# Swapping side chains on a minibinder for an ArsR-type protein

The target is an HTH arsR-type domain-containing protein from the Terrabacteria group.

Target sequence: MMSKYENYDLAVNEMSEDELSDLADLFKMFSDSTRIKILYDLLEGEKNVGEITKDLGMNQSAISHQLKLLKTSKLIKSRREGKAMIYSLADDHVKTIIATGKEHIEED

Starting binder: MVEEFLKKFDSLSPEEKEAVLEKGKRILREIYREAKEEGDEDLALNTFGFFAIFHAISESGADKYLPVLFRQAEENPSPAMRRMLRLFLERINQ

Predicted starting complex, target first:
């Protein structure tokens, strides 16, 4: 697969005023490296707390706290699946900004 | 400093602004590579976060959001974000 982010192909230059406001909210989450790590991890797809904790190798209490902050900031969303809470990136424009940044920061 | 960079940028022609944005992306890639080579994960991640938004602003022509990005980086309590910003401002002015 050319990119595991294929569902995030919306172009940034097509953002509406509401979507540009979401960009401002995104600025706030970069004040903490753990939030950046969680958003980066969720580019791979939706995950529960255990999976995120395992991927980041961090204290689960710290991850849960940051997930709450990210959810309150509307950068991630959650849904219930059985007894587990499943987290994902909130919308296509958040996903596109992060995925596009990842692809281009390593360009030559 | 941030204020001086933003004031200068605002006074540039569209072609000059594009050149500065392209140079800025190149500088951020350099900082990211250096951080990765040195094993400095905090610098690499903060540089990535700043780059993602800087790149989005550049590609969308949404230059009015550059002051927001730079002010938030300047006010960021993270030493790594402040170090990234200092390196950027030093290099963009060369």
């Amino acid at each position: 697969m050319m990119s595991k982010y294929e569902n995030y192909d919306l172009a940034v230059n097509e953002m509406s005023e509401d979507e540009l406001s979401d960009l401002a909210d995104l600025f706030k989450m970069f004040s903490d490296s753990t939030r950046i790590k969680i958003l980066y991890d969720l580019l791979e797809g939706e995950k529960n707390v255990g999976e995120i904790t395992k991927d980041l190798g961090m204290n689960q209490s710290a991850i849960s706290h940051q997930l709450k902050l990210l959810k309150t900031s509307k950068l991630i969303k959650s849904r219930r699946e059985g007894k587990a809470m499943i987290y994902s990136l909130a919308d296509d424009h958040v996903k596109t900004i992060i995925a596009t940044g990842k692809e281009h920061i390593e360009e030559d | 400093m941030v204020e001086e960079f933003l004031k200068k940028f605002d006074s540039l022609s569209p072609e000059e602004k594009e050149a500065v944005l392209e140079k800025g992306k190149r500088i951020l890639r350099e900082i990211y590579r250096e951080a990765k080579e040195e094993g400095d994960e905090d610098l690499a991640l903060n540089t990535f976060g700043f780059f993602a938004i800087f790149h989005a602003i550049s590609e969308s022509g949404a230059d009015k959001y550059l002051p927001v990005l730079f002010r938030q980086a300047e006010e960021n309590p993270s030493p790594a974000m402040r170090r990234m910003l200092r390196l950027f401002l030093e290099r963009i002015n060369q």

All structures and binding outcomes here are computed predictions, with no measured affinities behind them.

## Binder helices 2, 3 and 4

Binder R71, on helix 4, has no steady target contact. What consequence does R71->Y have for predicted binding?

Prediction: Essentially none, so the starting binder remains the working design. The tyrosine finds no steady partner either.

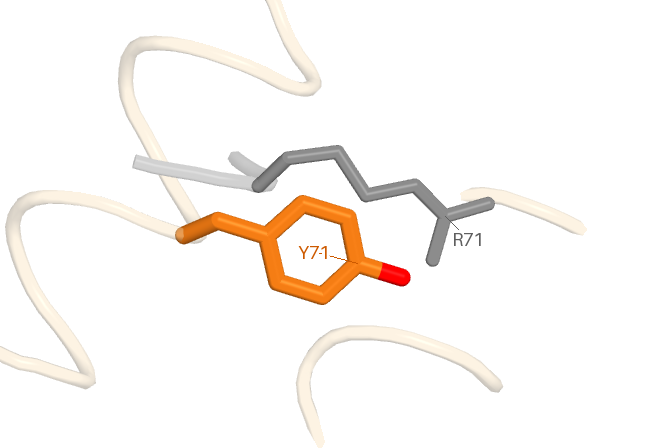
R71->Y, with the old side chain gray and the new one orange; target residues, blue in these close-ups, are too distant to appear. Each close-up shows one of several predicted models, with close polar atoms joined by dashes; the discussion ignores those that don't recur across predictions.

On binder helix 3, G49 grazes target F30, while F51 rests against target G101, H104 and I105. Does the G49->L, F51->E mutant weaken or strengthen the modelled association?

Prediction: It weakens it greatly, and no reliable pose emerges. Leucine may crowd the interface, or glutamate may be a poor substitute for a ring that covers nonpolar surface.

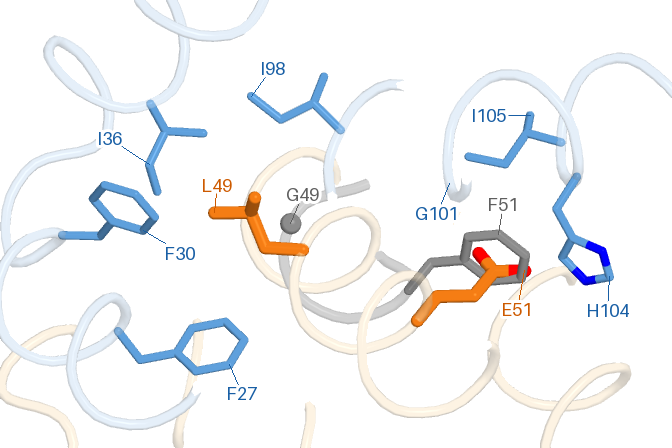
G49->L and F51->E with target F27, F30, G101, H104 and I105.

Binder R29 hydrogen-bonds to target H104's backbone, touches I105 and forms a salt bridge with E107. Binder R33 brushes target E107 and D108, binder I57 brushes target L23 and F27, and binder Q72 lies against that F27. Should we expect R29->D, R33->W, I57->M and Q72->I to boost binding?

Prediction: No, expect a steep decline. The complex cannot be placed with confidence. Trading two arginines for aspartate and tryptophan beside the target's acidic tail is a plausible cause, though no swap is isolated.

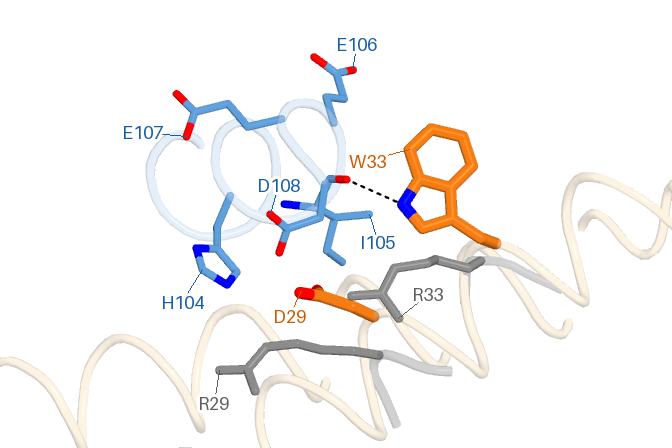
R29->D and R33->W beside target H104 through D108.

Binder R29 and F51 meet the target's C-terminal end, binder L45 touches target I36 and K37, and binder L69 touches target F27. How does a mutant with R29->A, L45->M, F51->L and L69->K compare with the working design?

Prediction: It probably underperforms badly, and its pose is uncertain. Losing the salt bridge, shrinking the ring and putting a charge against target F27 could each contribute.

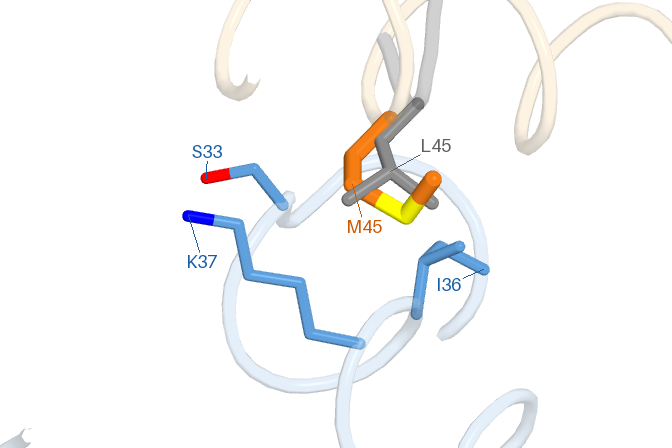
L45->M with target S33, I36 and K37.

Binder G49 and E59 only skim target F30 and N13, respectively. What do G49->D and E59->Y do to the modelled strength of the complex?

Prediction: They weaken it. Binder Y59 reaches target D9 and N13, while binder D49 presses on target F27 and F30. Binder I53 loses target F30, and binder N46 loses its hydrogen bond to target S33. A carboxylate among aromatic rings may disrupt the surrounding fit.

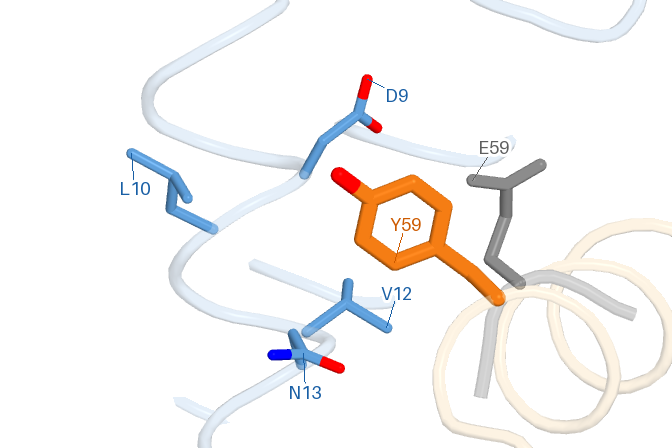
E59->Y with target D9, L10, V12 and N13.

Binder A52, on helix 3, lightly touches target I97 and G101. Does A52->M make the binder stickier in the model?

Prediction: No, less sticky, with no dependable pose. The helices probably approach too closely here to accommodate methionine.

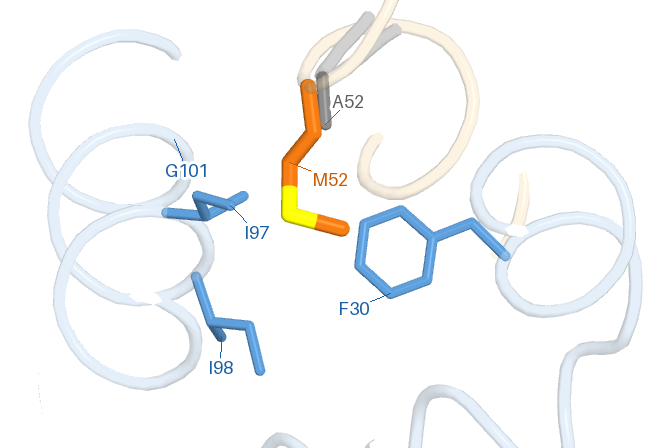
A52->M with target F30, I97, I98 and G101.

Binder Y32 leans on target I105 and E106, and binder H55 on target H104. What follows for predicted binding from Y32->A and H55->N?

Prediction: Binding becomes weaker. Binder A32 keeps only target I105, and binder N55 hardly reaches target T100 and H104. Smaller side chains seem to cover this patch less well, despite a new salt bridge from binder K64 to target E17.

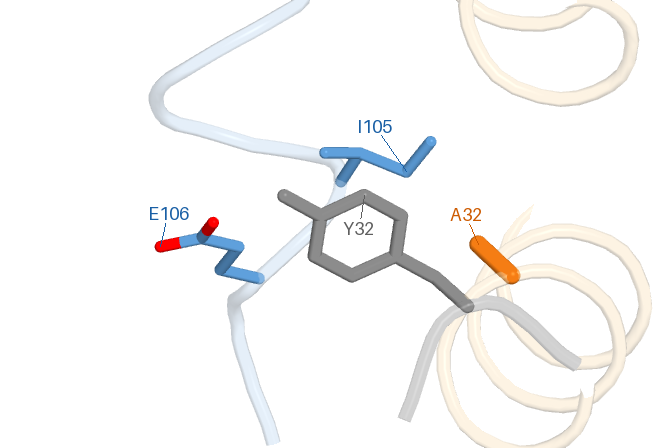
Y32->A with target I105 and E106.

Binder R29, on helix 2, engages target H104, I105 and E107. Does R29->K weaken or strengthen the modelled association?

Prediction: It does neither, and arginine stays. Lysine loses the backbone hydrogen bond to target H104 but keeps the I105 contact and E107 salt bridge. A long, positive side chain may be what matters.

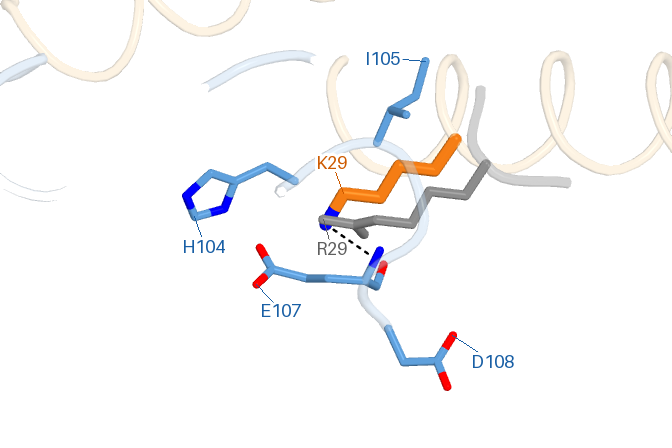
R29->K with target H104, I105, E107 and D108.

## Along binder helices 3 and 4

Binder A56 sits just within reach of target V12 and I97. Should we expect A56->Q to boost binding?

Prediction: Yes, a boost is likely, and this mutant becomes the working design. Glutamine lies against target L23 and L26, apparently filling space that alanine left open. The pose shifts: binder F48 gains target F30, binder Y32 hydrogen-bonds to target E106, and binder D42 pairs with target K37. The benefit may come partly from this reseating.

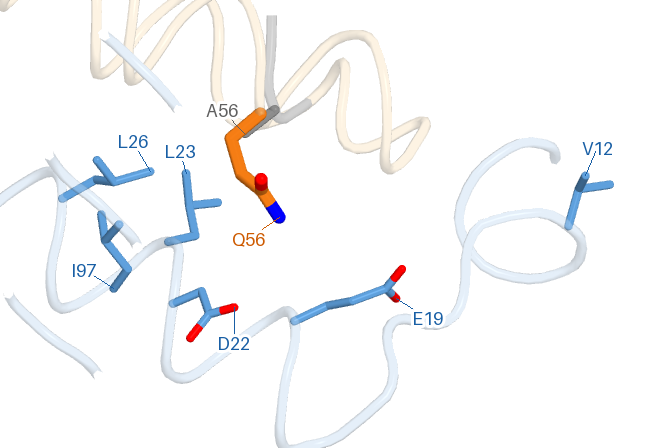
A56->Q with target V12, L23, L26 and I97.

Binder L45 now touches target K37 and Y40, binder Y65 touches target L23, and binder R71 has no steady partner. Binder Q72 meets target S31 and hydrogen-bonds to F30's backbone. How does a mutant with L45->D, Y65->K, R71->Y and Q72->L compare with the working design?

Prediction: It probably outperforms it, and all four swaps carry forward. The pose shifts again. Binder D45 hydrogen-bonds to target S33 and forms a salt bridge with K37, a natural match for aspartate. Binder K65 touches target M15 and L23, and binder L72 settles on nonpolar target L23, A24 and F27. Binder Y71, idle when tried alone, now reaches target Y5 and Y8, so its role seems to depend on the pose. No single swap can take the credit.

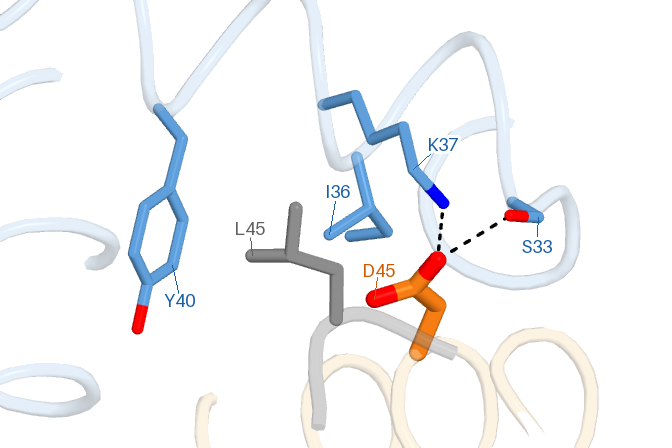
L45->D with target S33, I36, K37 and Y40.

Binder R33 just brushes target D108. What does R33->K do to the modelled strength of the complex?

Prediction: Nothing notable, so the swap is not kept. Lysine makes no steady contact, but there was little to lose.

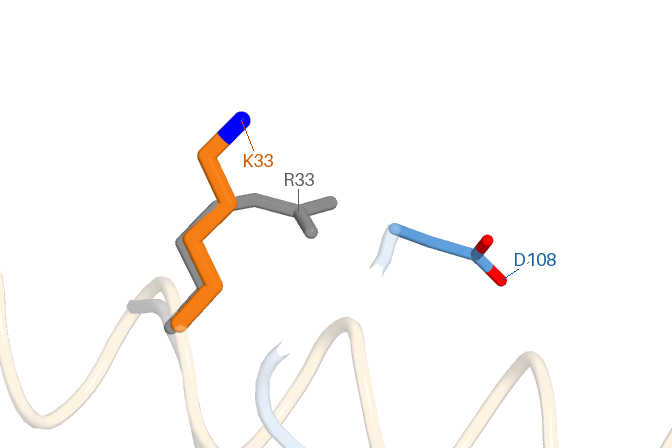
R33->K near target D108.

Binder G49 grazes target F30 and I36, and binder F50 grazes target F27. Do G49->A and F50->D make the binder stickier in the model?

Prediction: No, far less sticky, with no trustworthy pose. The added methyl may be too bulky, or aspartate may be costly so near the target's phenylalanines.

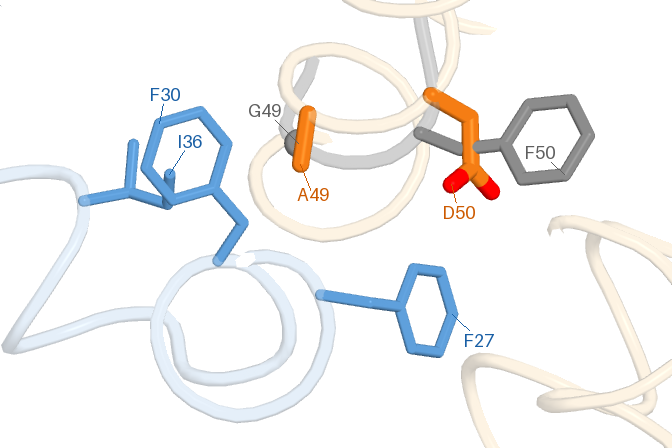
G49->A and F50->D laid onto the earlier design's pose, with target F27, F30 and I36.

Binder G49 lies close to target F30 and I36, while binder F51 covers target G101, H104 and I105. What consequence do G49->A and F51->Y have for predicted binding?

Prediction: Binding becomes much weaker. Tyrosine keeps the ring's contacts and adds a hydrogen bond to target H104's backbone. Alanine presses on target F30, which binder A52 and I53 both lose. The methyl may wedge the surfaces apart, although the tyrosine cannot be ruled out.

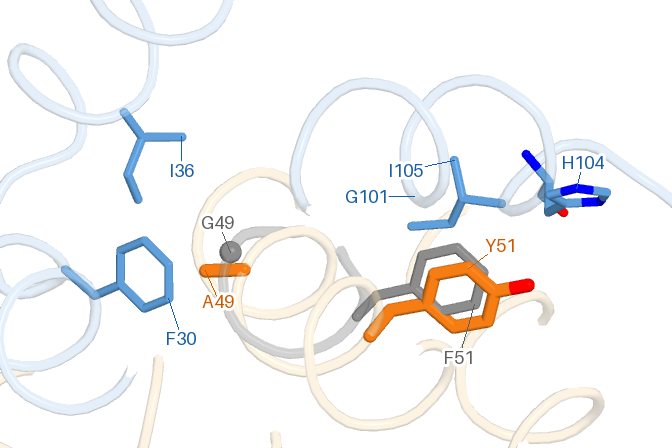
G49->A and F51->Y with target F30, I36, G101, H104 and I105.

## Around target S31 and the target's N-terminal end

Binder E30 has no steady target contact, and binder S78, in a loop, skims target S31. Does the E30->S, S78->N mutant weaken or strengthen the modelled association?

Prediction: It strengthens it, and both swaps join the working design. Binder N78 hydrogen-bonds to target S31's backbone, plausibly because its amide reaches farther than serine's hydroxyl. Binder S30 makes no steady contact, but could contribute indirectly. Elsewhere, binder F50 gains target F27, while binder E75 loses a salt bridge to target K4.

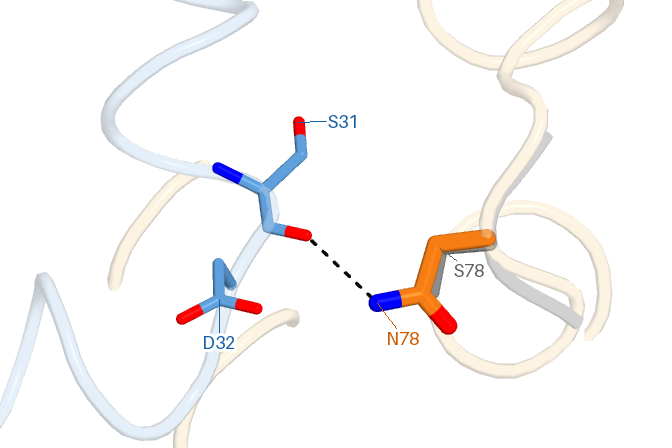
S78->N with target S31 and D32.

On binder helix 4, P67 touches target N7 and A11, and V68 touches target Y8, L20 and L23. Should we expect P67->A and V68->L to boost binding?

Prediction: No, expect no real change, and neither is kept. Binder L68 retains target L20 and L23, while binder A67 takes over target Y8. Similar nonpolar coverage probably explains the tie.

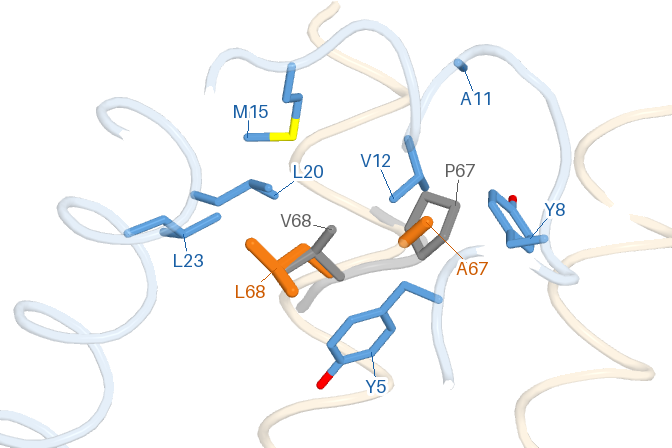
P67->A and V68->L with target Y8, A11, L20 and L23.

Binder D45 hydrogen-bonds to target S33, touches I36 and pairs with K37; binder N46 rests on target S31. How does the D45->Y, N46->K mutant compare with the working design?

Prediction: It probably falls far short. Tyrosine touches the same target residues without the hydrogen bond or salt bridge. Binder K46 bonds to target S33 and the S31 backbone, but binder N76 and N78 lose their bonds to S31. The new bonds apparently fail to replace the old network.

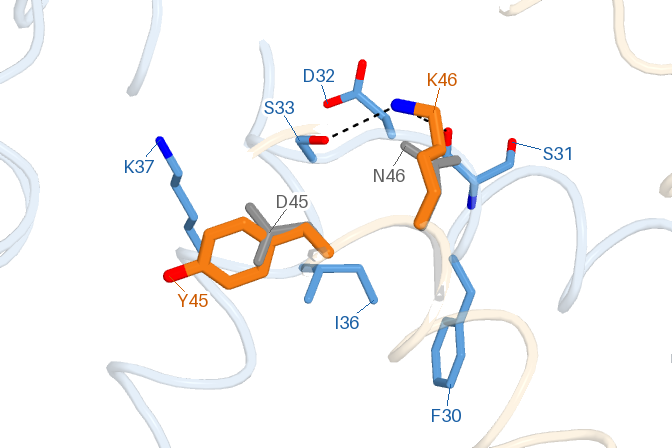
D45->Y and N46->K with target S31, S33, I36 and K37.

Binder G49 skims target F30 and I36, and binder H55 touches target H104. Binder P67 meets target N7 and A11, and binder M81 meets target F27 and S31. What do G49->A, H55->Q, P67->V and M81->F do to the modelled strength of the complex?

Prediction: They weaken it sharply. Binder Q55 keeps target H104, and binder V67 keeps only target A11. Binder A49 and F81 both press on target F30, which suggests crowding. Every mutant replacing G49 has fared worse, though always with other swaps present.

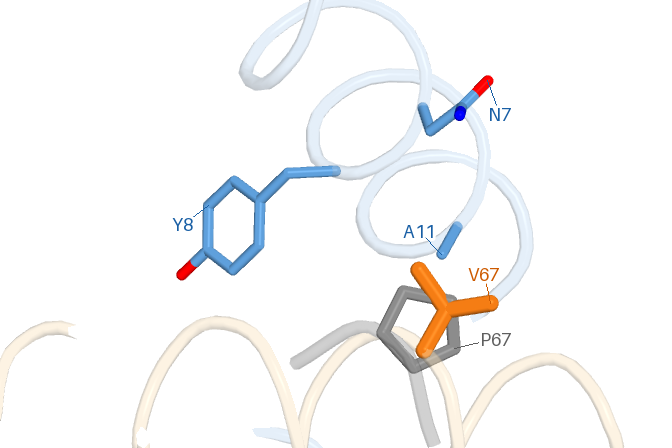
P67->V with target N7, Y8 and A11.

## Binder helices 3 and 1

Binder I53 nestles against target L26, F27 and F30. Does I53->E make the binder stickier in the model?

Prediction: No, far less sticky, and no convincing pose is found. This lone swap probably forces a charge into a nonpolar patch that offers it no partner.

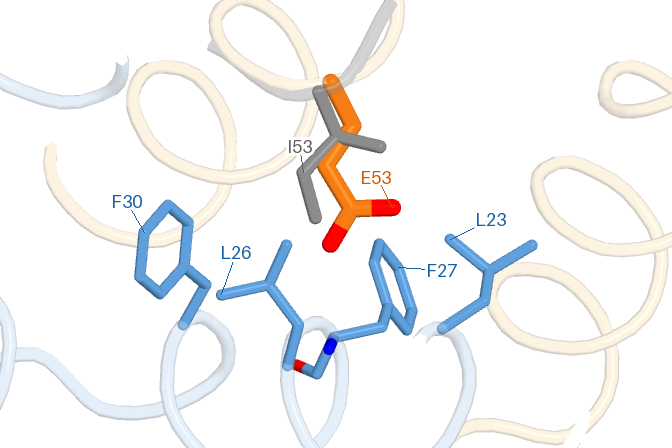
I53->E laid onto the earlier design's pose, with target L23, L26, F27 and F30.

Binder E3, on helix 1, lies against target Y5. What consequence does E3->Q have for predicted binding?

Prediction: Binding is essentially unchanged, and glutamate stays. Glutamine keeps the same contact, suggesting that the charge matters little.

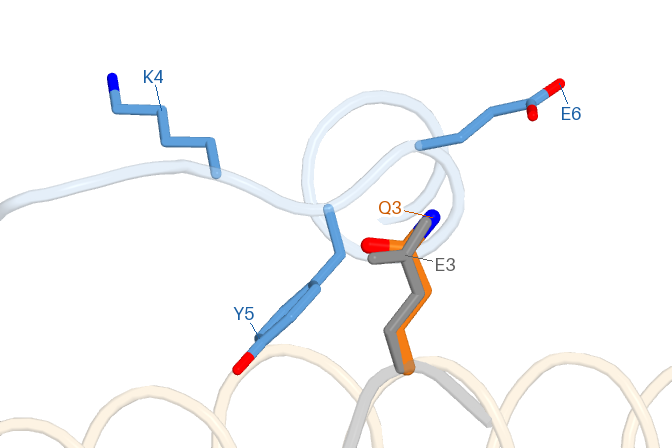
E3->Q with target K4, Y5 and E6.

## What this target wants from a binder

The best design carries E30->S, L45->D, A56->Q, Y65->K, R71->Y, Q72->L and S78->N. It is predicted to bind far better than the starting binder, with a confidently modelled interface.

Final binder: MVEEFLKKFDSLSPEEKEAVLEKGKRILRSIYREAKEEGDEDLADNTFGFFAIFHQISESGADKKLPVLFYLAEENPNPAMRRMLRLFLERINQ

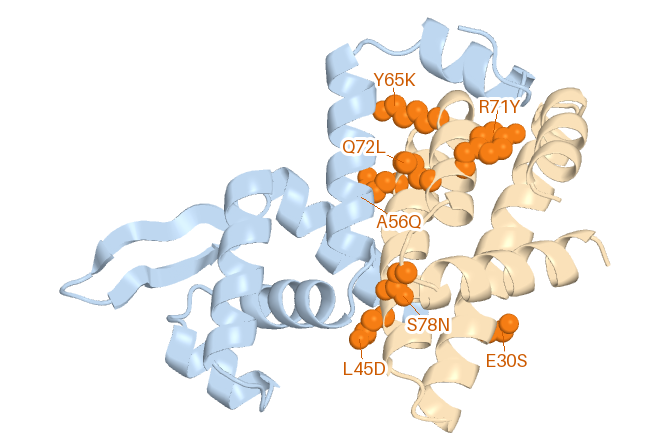
The final complex, with the target pale blue, the binder pale orange and side chains that differ from the start as orange spheres.

The predictions favor nonpolar cover for target L26, F27 and F30, supplied by binder I53 with F50, L69, L72 and M81. Binder F48 and F51 lay aromatic rings along the target's C-terminal helix, flanked by Y32 and H55. On binder helix 4, V68 covers target L20 and L23, and Y71 meets target Y5 and Y8.

Side-chain size appears to matter along binder helix 3. The models prefer alanine to methionine at 52 and, less certainly, glycine at 49. Position 56 does better with the longer glutamine, which ends up against target I97.

Around this core, the predictions favor matched polar groups: binder D45 for target S33 and K37, binder N76 and N78 for target S31, and arginine or lysine at binder 29 near target E107. Several of these preferences rest on combined swaps. Avoid charge against the target's phenylalanines, added bulk where the helices sit close, and new hydrogen bonds that come at the expense of existing contacts.